# Reading a nanobody interface with prefoldin subunit 6

The target was eukaryotic prefoldin subunit 6: MSLQAKLQTASAEFQKLQIDLARAVEARQKLDAQLSENELVKKEFAQLKPENAVFKLIGPVLVKQDQAEAKTNVETRLDFIRSEMSMSFPTQIKDIEGKQEKKKSELVQMQAALQQQAQQATGPSGP

The starting binder was a nanobody (VHH): EVQLVESGGGLVQPGGSLRLSCAASGFVSSIAVVGWFRQAPGQEREFVALIVRSSGQADYSDSARGRFTISRDNAKNTVYLQMNSLKPEDTGVYFCAAHVGDIYVTPASMAYWGQGTQVTVSS

The site combined two strands of the target, carrying F55, L57 and L62, with a neighbouring helical surface that included V41, E44, F45 and V74. The binder's CDR2 loop lay against the strands. Its CDR3 loop formed backbone hydrogen bonds with target F55 and L57 and extended side chains toward the helices. Residues are numbered sequentially along each chain, without an antibody numbering scheme.

All structures and binding effects here, however plausible, were computed rather than measured. Each variant was built from the best design so far, the incumbent, and compared with it.

## The CDR2 edge and the middle of CDR3

If V28T/Q57R, that is V28->T/Q57->R, were introduced, binding to the target would probably be compromised. Binder V28, in CDR1, had no steady target contact, whereas Q57, in CDR2, rested against target L62 and hydrogen-bonded to its backbone. The variant could not be placed reliably on the target. Position 57 was the likelier cause because it sat at the interface, but the paired mutations left that unsettled.

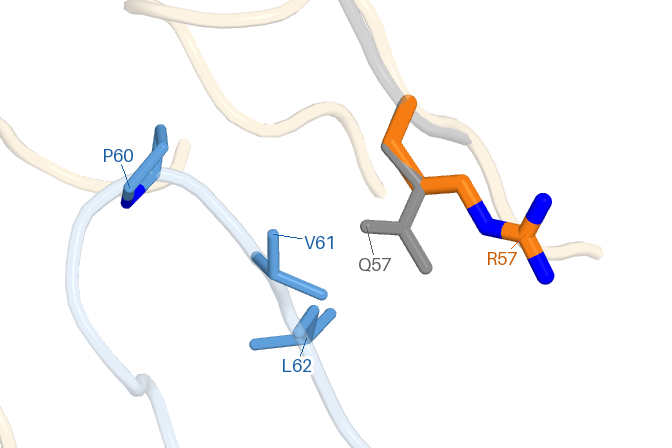
Binder Q57->R laid onto the earlier design's pose near target P60, V61 and L62, with the old side chain gray, the new one orange and target residues blue. Each close-up shows one of several predicted models, with close polar atoms joined by dashes; the text goes by what most predictions agree on, which may be fewer bonds.

Y104->L against the incumbent gave a large advantage in predicted binding to the incumbent. Binder Y104, in CDR3, nestled among target V41, F45, V54, K56 and V74, a mostly hydrophobic pocket. With leucine, no dependable pose emerged. Leucine is also hydrophobic, so the loss suggested that the size or flat shape of the tyrosine mattered.

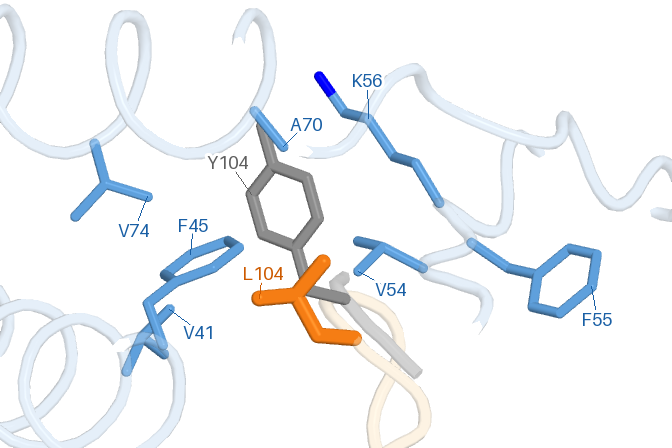
Binder Y104->L among target V41, F45, V54, K56 and V74.

Applied to this binder, S54->T was predicted to be neutral for binding. This CDR2 serine only grazed target P60, and threonine did the same. The extra methyl group apparently found little to do at the rim of the site, and the starting design stayed in place.

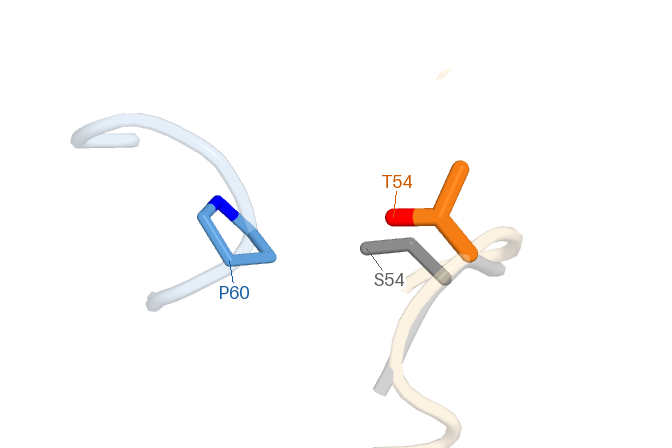
Binder S54->T beside target P60.

If Q57->D/Y104->R were made, binding would probably be severely compromised. The pair put charges where the binder's glutamine had met target L62 and its tyrosine had filled the pocket, and the model gave no trustworthy complex. Burying arginine among hydrophobic residues is usually costly, though this variant could not apportion the damage between its mutations.

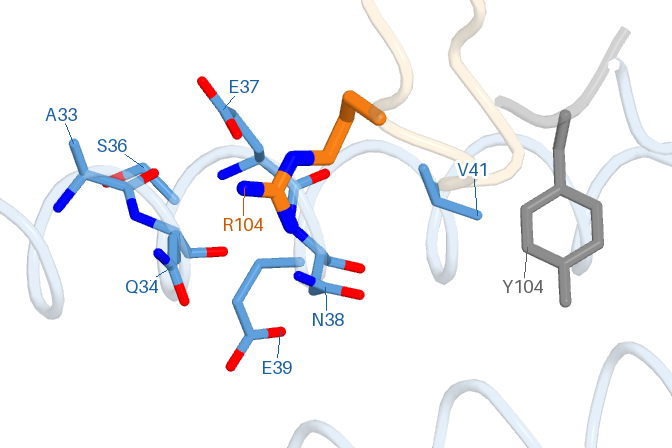
Binder Y104->R laid onto the earlier design's pose, with target residues including Q34, E37, N38 and V41.

## Around target E44 and L57

D102->L versus the incumbent was a tie in predicted binding. Binder D102, in CDR3, sat close to target E44, one negative charge beside another. Leucine removed that pairing and leaned on target L40, while binder V52 picked up target P60. These changes looked favorable, so the contacts did not explain the tie. The mutation was not kept.

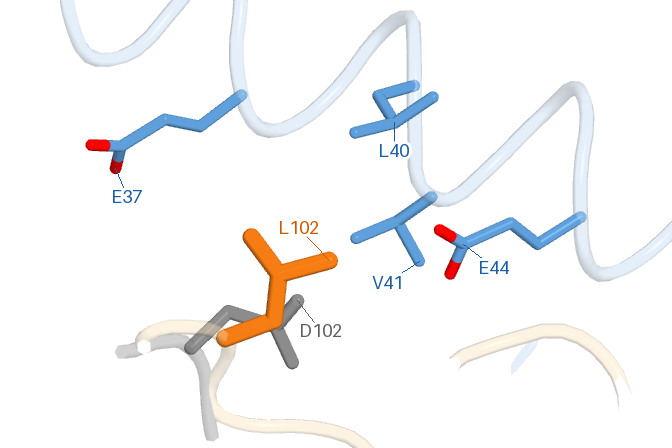
Binder D102->L near target E37, L40, V41 and E44.

In this binder, A32->K was predicted to benefit binding, and the variant became the incumbent. The CDR1 alanine had scarcely reached target L57, but lysine packed against it. Binder V52 also gained contact with target P60, and binder I103 with target V41. Lysine carries a long hydrocarbon stem beneath its charge, which plausibly gave the target leucine more surface to rest on.

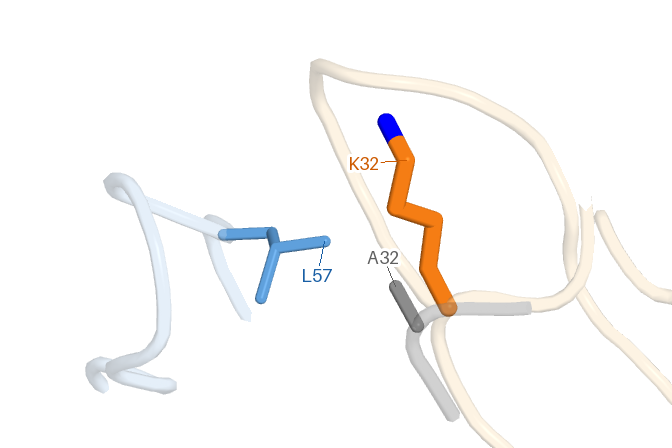
Binder A32->K beside target L57.

If I103->G were added to this new incumbent, binding would probably suffer. Glycine kept this CDR3 position's backbone hydrogen bond with target L57 but gave up the isoleucine's packing against V41.

Other contacts shifted too. Binder V33 and F47 gained target L57 and F55 respectively, and Y104 formed a hydrogen bond to target N73. Meanwhile, binder S55, Y104 and T106 lost their respective packing with target P60, V41 and L48. In this setting the losses seemed to outweigh the gains, and isoleucine stayed.

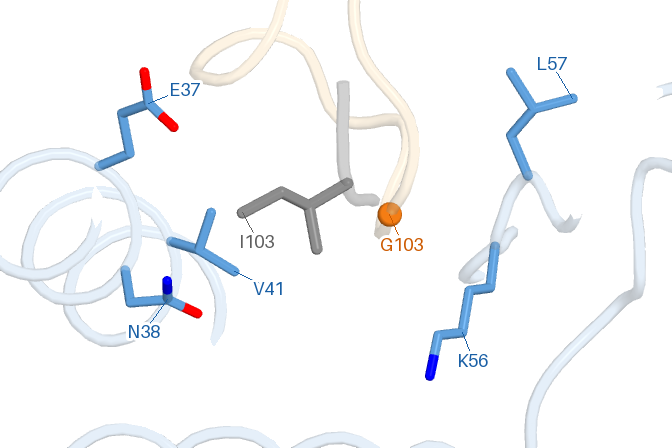
Binder I103->G with target E37, N38, V41, K56 and L57.

## CDR3 along the strand and in the pocket

V105->L against the incumbent left the incumbent far ahead in predicted binding. Binder V105 paired its backbone with target F55 and set its side chain against L62. The leucine variant had no reliable placement. Valine is compact and branches close to the backbone, which suits a strand, so the longer leucine may have crowded the site or disturbed the pairing.

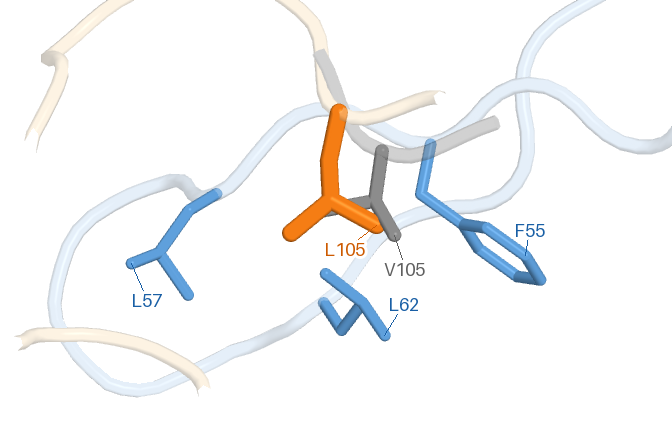
Binder V105->L beside target F55, L57 and L62.

Applied alone, Y104->R was predicted to be highly detrimental to binding. In the incumbent, the tyrosine touched target A70 as well as V41, F45, V54, K56 and V74. Arginine yielded no convincing complex, even with binder Q57 intact. Its positive charge was probably a poor match for a greasy pocket bordered by a lysine.

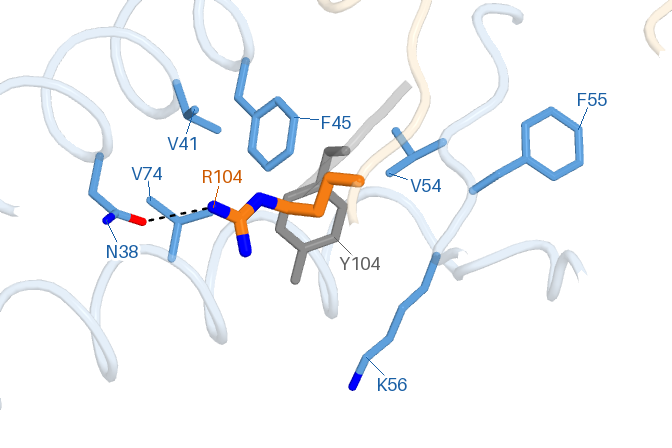
Binder Y104->R among target V41, F45, V54, K56 and V74.

If Y104->M were made instead, binding would probably be much weaker. The tyrosine's pocket contacts gave way to an uncertain pose. Methionine is nonpolar and flexible enough to adapt to many cavities, but it apparently could not stand in for a broad, rigid ring.

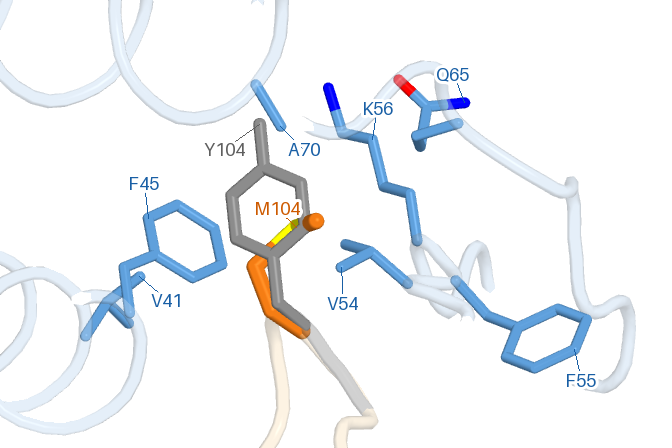
Binder Y104->M among target V41, F45, V54, K56 and A70.

For Y104->A versus the incumbent, predicted binding strongly favored the incumbent. Alanine cut the side chain that had spanned the pocket down to a methyl group, and the binder could no longer be positioned with confidence. Because alanine adds neither charge nor bulk, the loss pointed to the value of the tyrosine's own contacts.

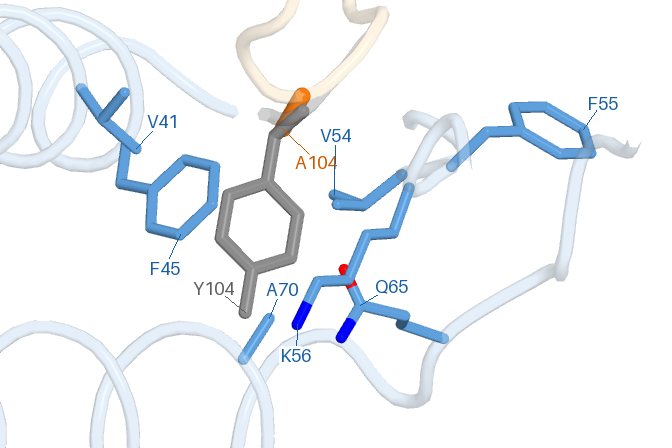
Binder Y104->A among target V41, F45, V54, K56 and A70.

## The helical face and the surrounding binder loops

Applied to the incumbent, I103->R was predicted to be beneficial for binding, and it was carried forward alongside K32. Arginine preserved the packing against target V41 and added a salt bridge to target E44, although the backbone hydrogen bond with L57 was no longer seen. Binder V52 also gained target L57, and Y104 gained target Q65. Arginine seemed to suit this mixed surface, offering its stem to the valine and its charged tip to the glutamate.

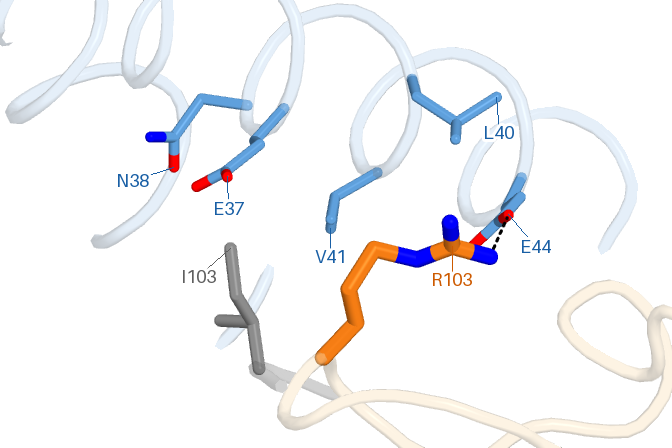
Binder I103->R near target E37, N38, L40, V41 and E44.

If Y104->N/P107->S were made, binding would probably be badly compromised. Asparagine still touched target F45 and V54 and hydrogen-bonded to the backbone of F55, but it lost the tyrosine's contacts with V41, K56, Q65, A70 and V74. Further along CDR3, proline had packed against target N52, whereas serine only brushed L48 and N52. An underfilled pocket fitted the earlier results at position 104, though losing the proline may have contributed.

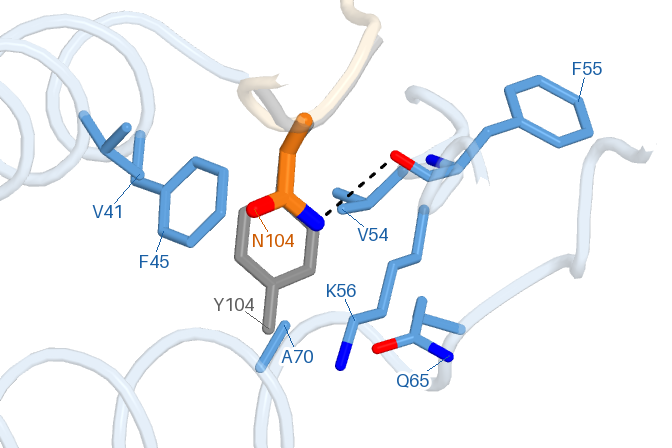
Binder Y104->N among target V41, F45, V54, F55 and K56.

K32->E against the incumbent gave the advantage in predicted binding to the incumbent. Glutamate still lay against target L57, but binder R103 lost its packing with target V41. Reaching the leucine was evidently not the whole story at position 32. The reversed charge may have altered how CDR3 sat near an acidic part of the target.

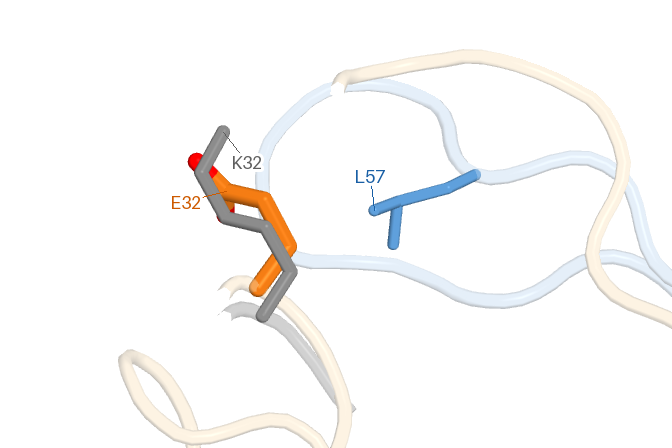
Binder K32->E beside target L57.

Applied together, G101->R/R103->G were predicted to improve binding, and this variant became the incumbent. Binder G101 had only skimmed target L57, but arginine there took over the salt bridge to target E44. Glycine at 103 gave up that bridge and the V41 contact while restoring the backbone hydrogen bond with target L57. Binder V105 also gained packing against target F55.

Glycine at 103 had been a setback earlier, when there was no arginine at 101. A reasonable reading was that moving the charge let the loop hold the salt bridge and the backbone bond at once, so the credit went to the pair.

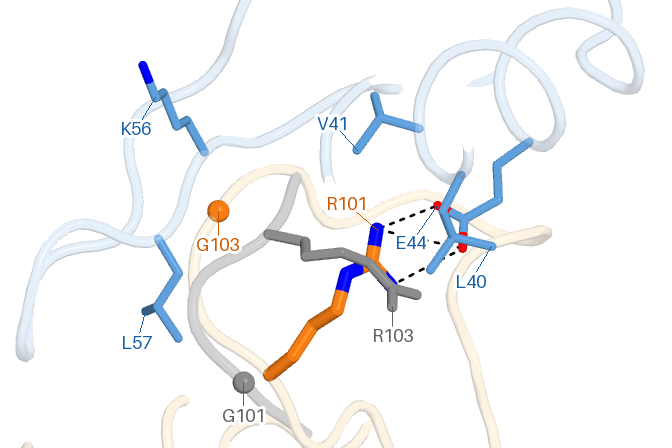
Binder G101->R/R103->G with target L40, V41, E44, K56 and L57.

If V34->M/Q57->S were made, binding would probably be about unchanged. Binder position 34, in CDR1, had no lasting target contact with either side chain. Serine at 57 lost the glutamine's hydrogen bond and packing with target L62, making only glancing contact with P60, V61 and L62, while binder R101 gained target L40. Either the glutamine's contacts were dispensable or other changes offset their loss. The incumbent was retained.

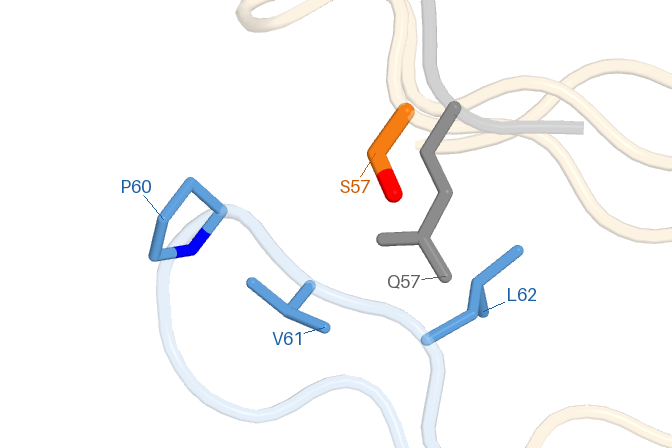
Binder Q57->S near target P60, V61 and L62.

## What the target wants from a binder

The best design overall carried A32->K/G101->R/I103->G relative to the start: EVQLVESGGGLVQPGGSLRLSCAASGFVSSIKVVGWFRQAPGQEREFVALIVRSSGQADYSDSARGRFTISRDNAKNTVYLQMNSLKPEDTGVYFCAAHVRDGYVTPASMAYWGQGTQVTVSS

Its predicted binding was far better than the starting design's, with moderate confidence in the modelled interface.

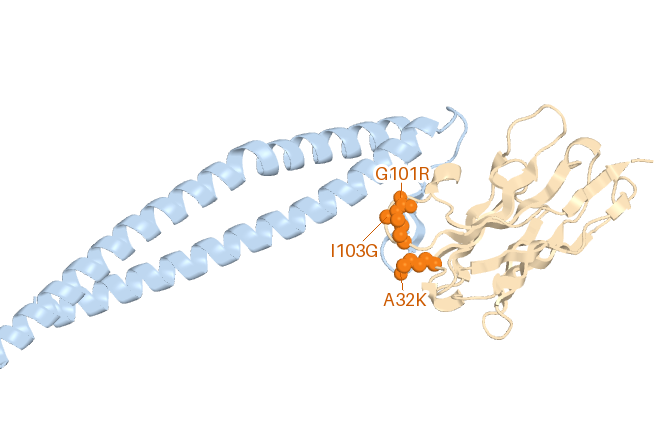
The whole final complex, with the target pale blue, the binder pale orange and the side chains that differ from the start as orange spheres.

The predictions favored an interface built around binder Y104 and V105, with tyrosine filling the pocket by target V41, F45, V54 and V74, and a compact valine pairing with the strand at F55. Smaller, flexible or charged replacements at 104 all fared much worse, as did leucine at 105, making these the changes to avoid. Other aromatic residues at 104 were not tried.

Around that core, the predictions favored an arginine within reach of target E44, best placed at binder 101 with glycine at 103. Simply removing the negative charge at binder 102 was not enough. At binder 32, beside target L57, lysine was preferred to alanine or glutamate. In CDR2, the hydrophobic L50 and V52 covered target F55, L57 and L62 but were never varied. Small polar residues were tolerated at binder 54 and 57, while charges at 57 appeared only in losing pairs and remained suspect.